Target, a DUF1797 family protein from Limosilactobacillus: MIREKGMSLAEQSELVKIVKRLEAMQDDRSRNRQSRTFTMFGVAVCDVTYLHDEGIFILVQLDNSERYRFDKLDLAAIEIYRCLYDFQESF

Starting design, a 64-residue minibinder: MEEEVEELQRGFEEAVEAKDVEKAASYFAALFRLFRGNREKMRSALSEPFGQFRQLLDLARASQ

Modelled complex:
């Protein structure tokens, strides 16, 4: 039995969506730059760019313009998940 | 906090072994909630579990 509350179908679905989207960015070599916007409730929350030549993800949190760089998909995904979670909690 | 983390980690590992994607995601979200207030700790504590979750997703896709 899970003792913590707060887990939802939307949270579970977000993890899978994030992984699939970042993997698609890494797999798409038609351009050096691959960019995606993550949205929630119709609002853009963060922009993510993958630079194939450098092997890095660049994340921009749109409400405060903070920027993060990651050389691993897992770290980028965790930070995207945090951005979406914090946005949802702001309501 | 340490006992709750260990329980959630165990539940996560059991869900991964059972190939239960929904349960594994639920345990990951619970672990995330415990660490989200400290970004360095969040990254260090969740990197390995997230990697295991990704491997689980890869196996699920390969079996379809």
């Amino acid at each position: 039995m899970i003792r913590e509350k707060g887990m939802s179908l939307a949270e579970q679905s977000e993890l899978v969506k994030i992984v699939k989207r970042l993997e698609a960015m890494q797999d798409d070599r038609s351009r050096n730059r691959q960019s995606r916007t993550f949205t929630m409730f119709g609002v853009a929350v963060c922009d993510v760019t993958y630079l194939h030549d450098e092997g890095i993800f660049i994340l921009v949190q749109l409400d405060n313009s903070e920027r993060y760089r990651f050389d691993k998909l897992d770290l980028a995904a965790i930070e995207i998940y945090r951005c979406l979670y914090d946005f949802q909690e702001s309501f | 906090m340490e006992e709750e983390v260990e329980e959630l980690q165990r539940g996560f590992e059991e869900a991964v072994e059972a190939k239960d994607v929904e349960k594994a995601a639920s345990y990951f979200a619970a672990l995330f909630r415990l660490f989200r207030g400290n970004r360095e700790k969040m990254r260090s504590a969740l990197s390995e579990p997230f990697g295991q979750f990704r491997q689980l997703l890869d196996l699920a896709r390969a079996s379809q």

The site lay mainly on the target's helices, where Leu15, Val16, Val19, Ile78, Tyr81 and Tyr85 formed a largely nonpolar surface bordered by the acidic Glu23, Asp74, Glu79 and Asp86. The binder met it with its second and third helices. All structures and effects of sequence changes were inferred from computation, not measured. Each candidate was made from the best design so far, the incumbent, and compared with it.

The first candidate was Glu4Ser, in binder helix 1, where the glutamate had no consistent contact with the target. With Glu4Ser in place, predicted binding was about the same as for the starting design, which remained the incumbent. The serine found no steady partner either, so this position probably contributed little.

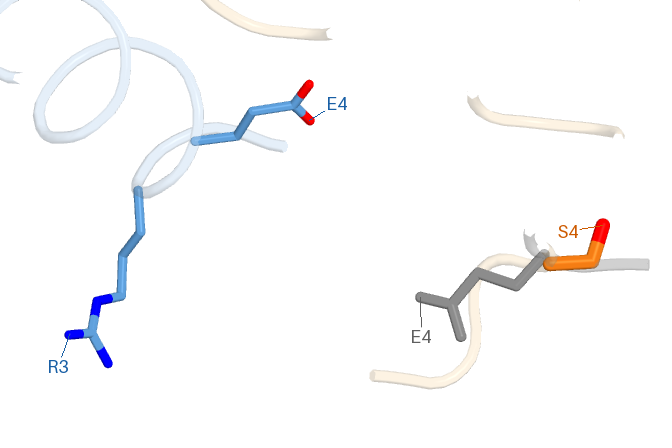
Glu4Ser is shown with target Arg3 and Glu4, the old side chain in gray, the new one in orange and target residues in blue. Here and below, any dashes link polar atoms that lie close in one sampled model; the text goes by what most predictions agree on, which may be fewer bonds.

Phe53Trp enlarged a helix 3 ring that rested on target Leu15. When modelled, it appeared to impair binding severely, and it was dropped. The binder could no longer be placed reliably, which suggested too little room for the double ring.

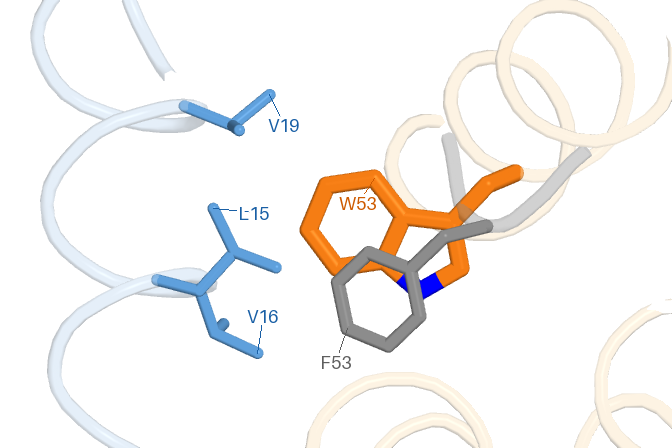
Phe53Trp is shown with target Leu15, Val16 and Val19.

Asp58Arg reversed a negative charge on helix 3 that sat close to the likewise negative target Glu23. The predicted interaction benefited greatly, and this candidate became the incumbent. Arg58 lay against target Glu23 and formed salt bridges with it and with target Asp27. The pose shifted, bringing binder Glu22 into hydrogen bonds with target Ser13 and moving binder Ala25 from target Gln12 to Leu15. Turning repulsion into attraction was the likely source of the gain.

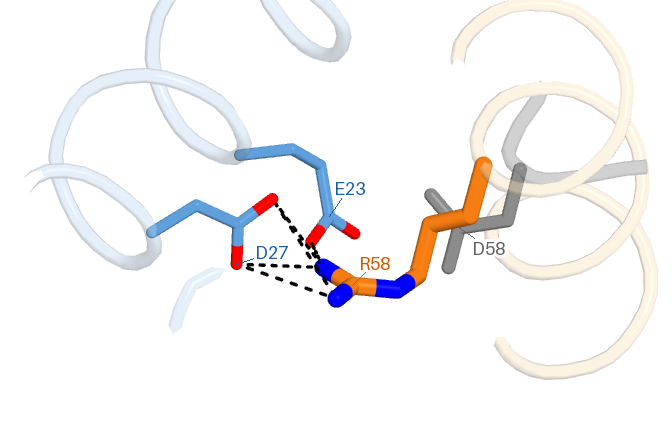
Asp58Arg is shown with target Glu23 and Asp27, the old binder laid onto the new pose.

Phe32Met replaced a helix 2 ring nestled against target Tyr81, Arg82 and Tyr85. Compared with the incumbent, it produced much looser predicted binding and was discarded. No dependable pose emerged. A flexible methionine probably could not match the flat surface that phenylalanine offered the tyrosines.

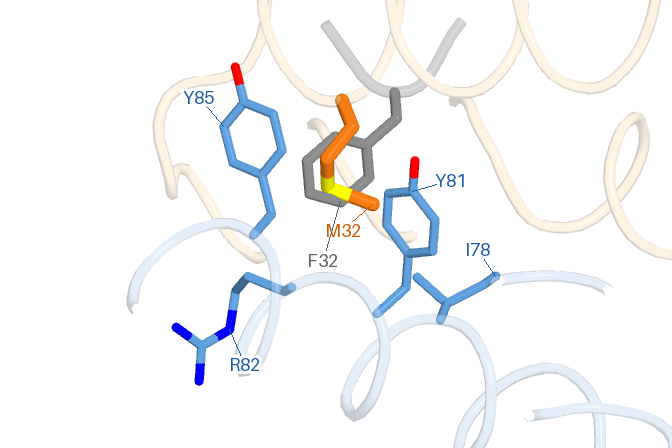
Phe32Met is shown with target Ile78, Tyr81, Arg82 and Tyr85.

Arg39Leu removed a helix 3 arginine that touched target Phe70, Leu75 and Ile78 and paired with target Glu79. Following this change, computed binding was reduced, and the incumbent stayed. In a shifted pose, the leucine reached only target Ile78. Losing the salt bridge and some packing was the likely cost.

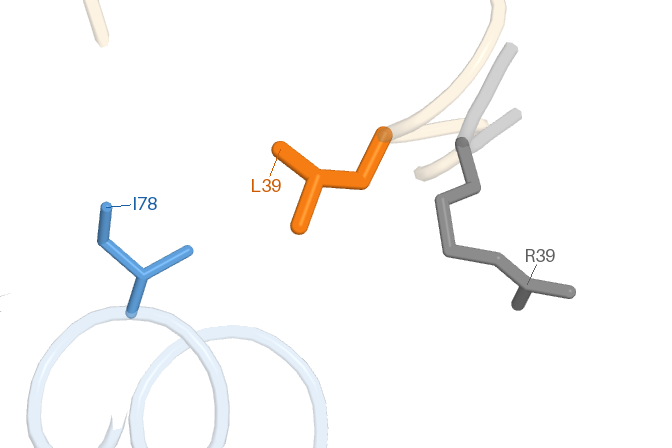
Arg39Leu is shown with target Ile78, the old binder laid onto the new pose.

Ala29Thr altered a helix 2 alanine that only grazed target Tyr81. With threonine in place, predicted binding was about the same, so alanine was retained. The new hydroxyl hydrogen-bonded to target Tyr81, while binder Arg43 came near the positive target Lys72. The bond may only have repaid the cost of fitting a larger, polar group.

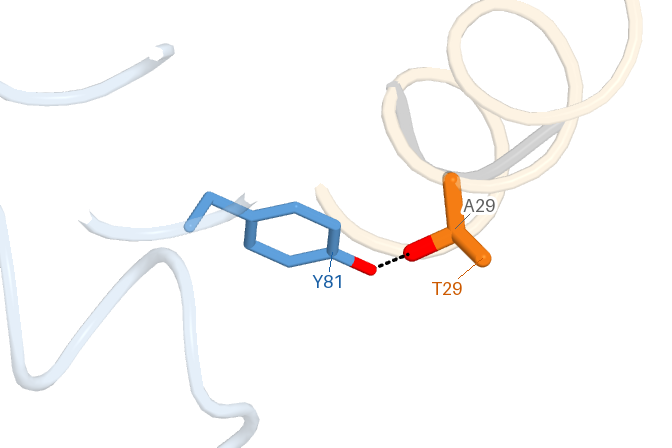
Ala29Thr is shown with target Tyr81.

Arg58Ser took away the arginine that paired with target Glu23 and Asp27. The modelled change appeared to impair binding greatly and was not kept. Serine made only marginal contact with target Glu23, and both salt bridges vanished. This implied that the advantage of Arg58 went beyond removing aspartate's repulsion: its reach and positive charge probably mattered too.

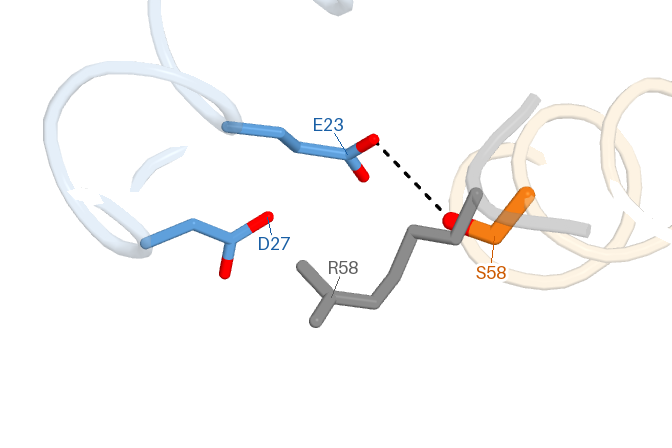
Arg58Ser is shown with target Glu23 and Asp27.

Arg39Met put a long, neutral chain where arginine had contacted target Phe70, Leu75, Ile78 and Glu79. The predicted interaction suffered badly, and Arg39 stayed. Methionine lay against target Ile78, Glu79 and Arg82 but could form no salt bridge. Both neutral replacements therefore pointed to a need for the charge, although the contacts did not explain why methionine fared worse than leucine.

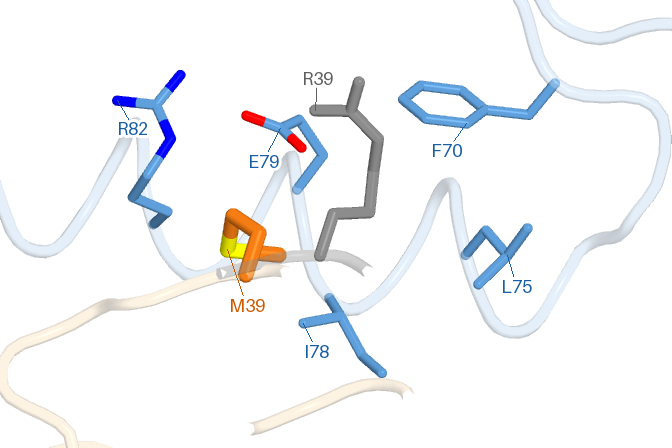
Arg39Met is shown with target Phe70, Leu75, Ile78, Glu79 and Arg82.

Phe50Ser exchanged a helix 3 ring, which leaned on target Leu15 and Asp74, for a small polar group. It produced far looser predicted binding than the incumbent and was set aside. The binder's placement became uncertain, probably because serine left a nonpolar part of the interface unfilled.

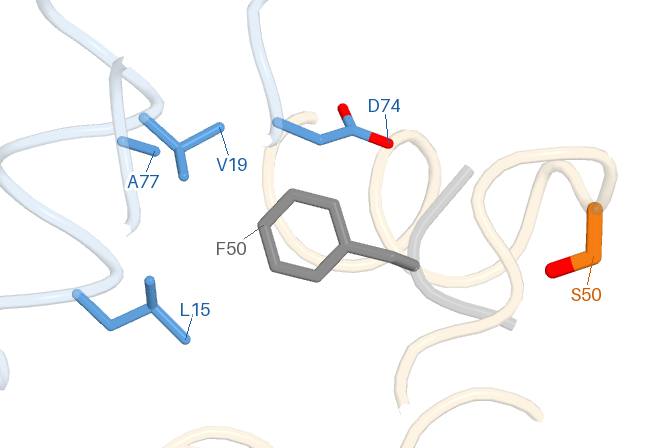
Phe50Ser is shown with target Leu15, Val19, Asp74 and Ala77, the variant laid onto the earlier design's pose.

Phe53Tyr added a hydroxyl to the ring that contacted target Leu15. Following this change, computed binding was essentially unaltered, and the incumbent stood. Tyrosine kept that contact as the pose shifted. Binder Arg33 gained a salt bridge to target Glu11, while binder Glu22 lost its bonds to target Ser13. The position seemed to accept either single ring more readily than tryptophan's wider pair.

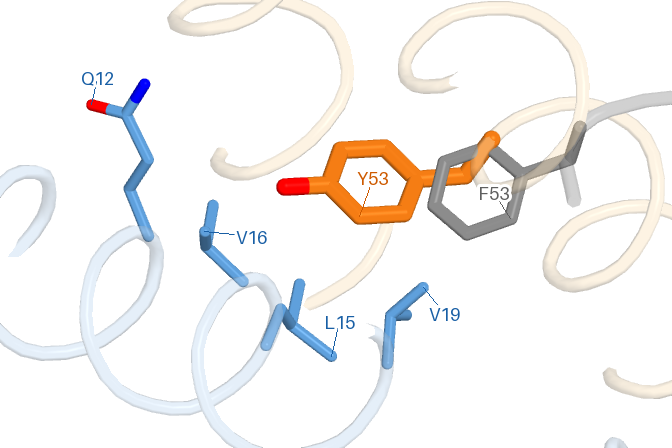
Phe53Tyr is shown with target Gln12, Leu15, Val16 and Val19.

Phe32Trp enlarged the ring that sat against target Tyr81, Arg82 and Tyr85. With tryptophan in place, predicted binding was much weaker, and the change was rejected. The binder took a different pose, with Trp32 against target Val43, Phe87 and Phe91. Taken with the methionine result, this suggested that the original site needed phenylalanine's size as well as its shape.

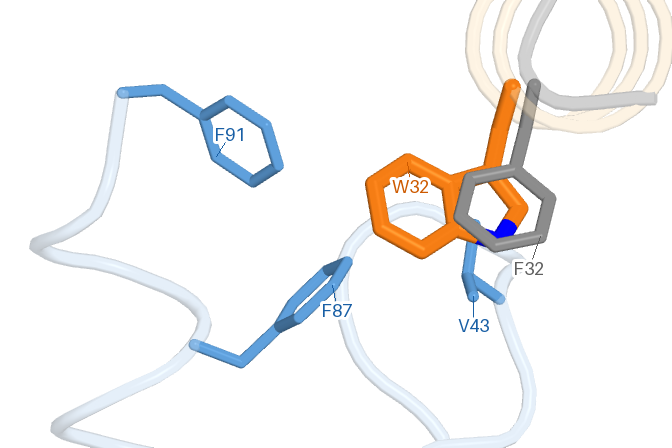
Phe32Trp is shown with target Val43, Phe87 and Phe91, the old binder laid onto the new pose.

Glu22Ile replaced a helix 2 glutamate that touched target Gln12 and hydrogen-bonded to the backbone and side chain of target Ser13. As modelled, it appeared to impair binding, so Glu22 was kept. Isoleucine merely brushed target Gln12, and in the shifted pose binder Ala25 and Phe28 parted from target Leu15 and Ile78, respectively. A nonpolar side chain could not supply the hydrogen bonds, which may have helped seat helix 2.

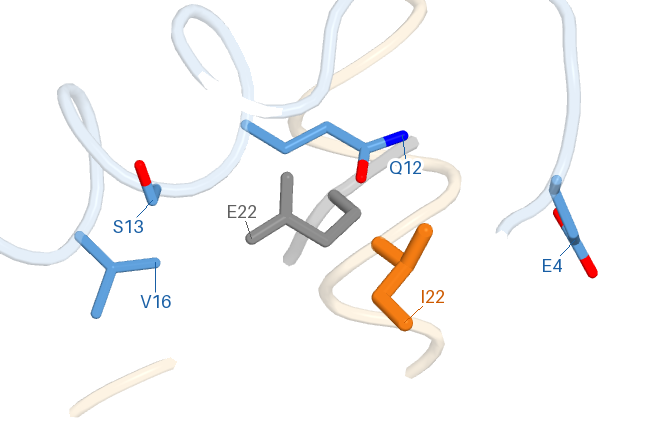
Glu22Ile is shown with target Glu4, Gln12, Ser13 and Val16.

Leu57His introduced a polar ring on helix 3, where leucine had rested on target Val16 and Val19. The computed interaction suffered heavily, and the incumbent was unchanged. The pose shifted, and histidine touched target Val16 and Lys20 but no longer Val19. It was probably a poor match for the two nonpolar valines.

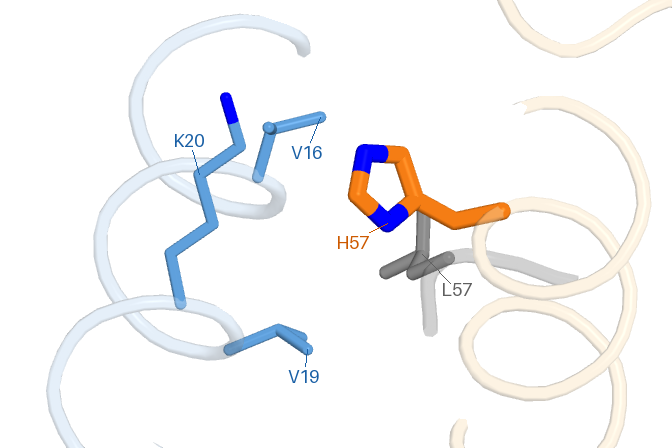
Leu57His is shown with target Val16, Val19 and Lys20.

Phe50Asp placed an acid where the ring had met target Leu15 and Asp74. Relative to the incumbent, it gave much looser predicted binding and was dropped. No trustworthy pose was found. Like serine, aspartate removed nonpolar bulk, and it may also have repelled target Asp74.

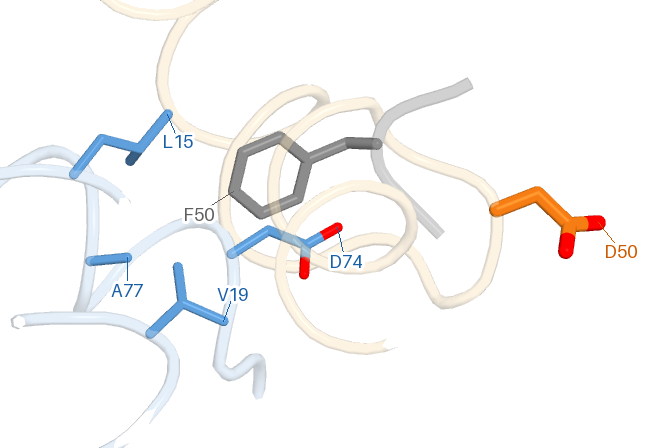
Phe50Asp is shown with target Leu15, Val19, Asp74 and Ala77, the variant laid onto the earlier design's pose.

Leu57Lys brought a positive charge to the position facing target Val16 and Val19. Following the change, predicted binding was sharply reduced, and Leu57 stayed. The binder settled differently, with the lysine against target Phe41. As with histidine, the likely problem was covering a nonpolar patch with a group that prefers water.

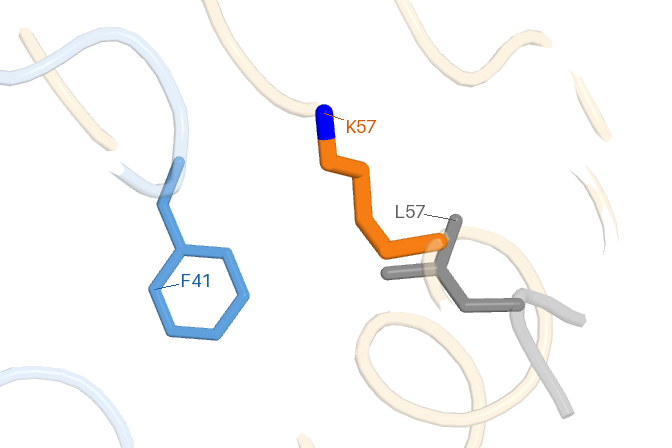
Leu57Lys is shown with target Phe41, the old binder laid onto the new pose.

Glu22Ser shortened the side chain that reached target Gln12 and Ser13 while keeping it polar. With serine in place, computed binding was weaker than for the incumbent, which was retained. Ser22 scarcely reached target Gln12 and made no bonds to target Ser13, and binder Ala25 again left target Leu15. Together with isoleucine, this suggested that both length and hydrogen bonding were useful in this pose.

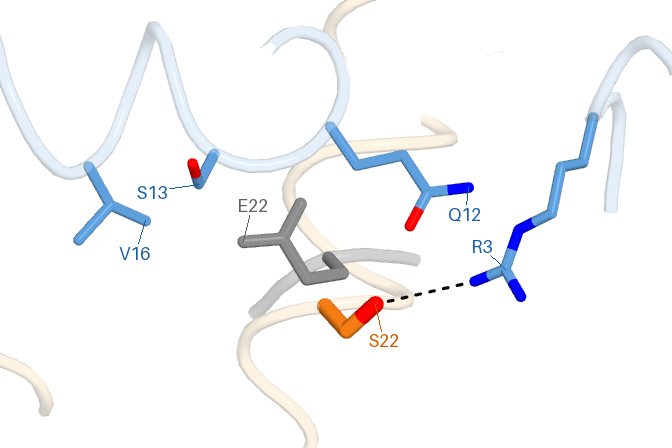
Glu22Ser is shown with target Arg3, Gln12, Ser13 and Val16.

Phe50Met swapped the ring against target Leu15 and Asp74 for a flexible nonpolar chain. The modelled change appeared to enhance binding, and this candidate became the incumbent. Methionine kept both contacts and added target Ala77 and Ile78. It probably followed the surface better than a rigid ring while supplying the nonpolar bulk that serine and aspartate lacked. Binder Ala25 and Ser26 engaged target Gln12, and binder Arg36 met target Tyr85. Binder Glu22 lost its bonds to target Ser13, so these were apparently not essential.

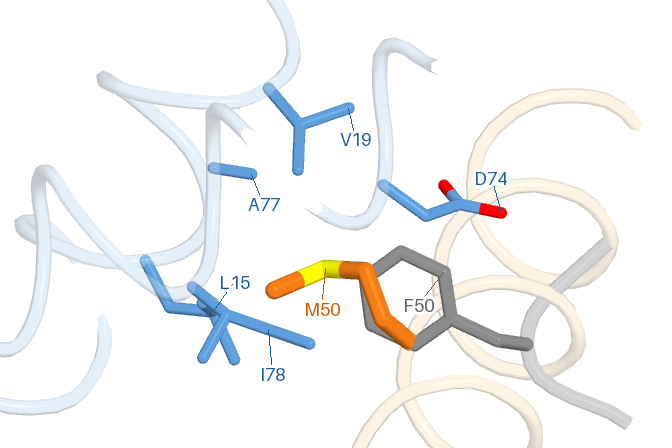
Phe50Met is shown with target Leu15, Val19, Asp74, Ala77 and Ile78.

Ala29Val enlarged the helix 2 alanine, which now lightly touched target Glu11 and Tyr81. The predicted interaction suffered greatly, and the change was discarded. The binder had no reliable placement. Valine may have added bulk without threonine's compensating hydrogen bond, but the two were tried on different incumbents, so the explanation remained tentative.

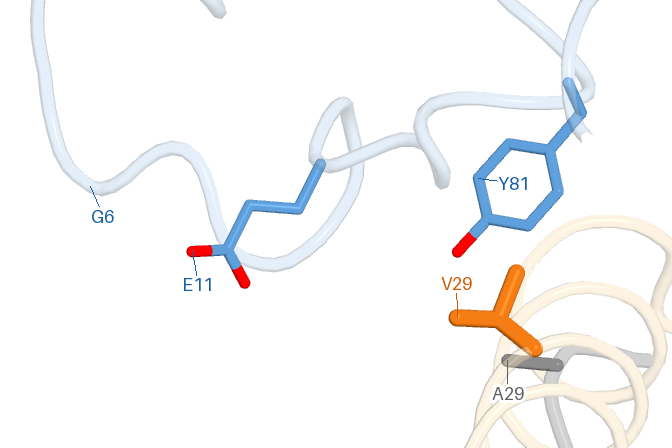
Ala29Val is shown with target Gly6, Glu11 and Tyr81.

The best design overall was Phe50Met + Asp58Arg, with a confidently modelled interface and predicted binding far stronger than at the start: MEEEVEELQRGFEEAVEAKDVEKAASYFAALFRLFRGNREKMRSALSEPMGQFRQLLRLARASQ

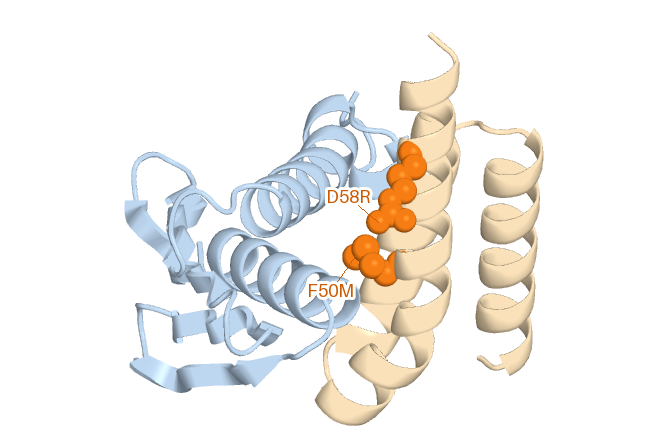
The whole final complex is shown with the target in pale blue, the binder in pale orange and the side chains changed by Phe50Met + Asp58Arg as orange spheres.

The predictions favored a binder with a closely fitted nonpolar center. Methionine suited binder position 50, across target Leu15, Ala77 and Ile78, and leucine suited position 57, over target Val16 and Val19. Binder position 32 did best with phenylalanine against target Tyr81 and Tyr85, while position 53 accepted phenylalanine or tyrosine. Binder Phe28, Met42 and Leu46 completed this surface but were never varied.

Around that center, the predictions favored long, positive side chains facing the target's acids, notably binder Arg58 at target Glu23 and binder Arg39 at target Glu79. The binder's arginines at 33, 36, 43, 54 and 61 also formed salt bridges, though their importance was untested. Glutamate was the best residue tried at binder position 22, and alanine sufficed at 29. On the binder, the predictions argued against tryptophan at 32 or 53, methionine at 32, valine at 29, polar or charged groups at 50 or 57, and loss of the positive charge at 39 or 58.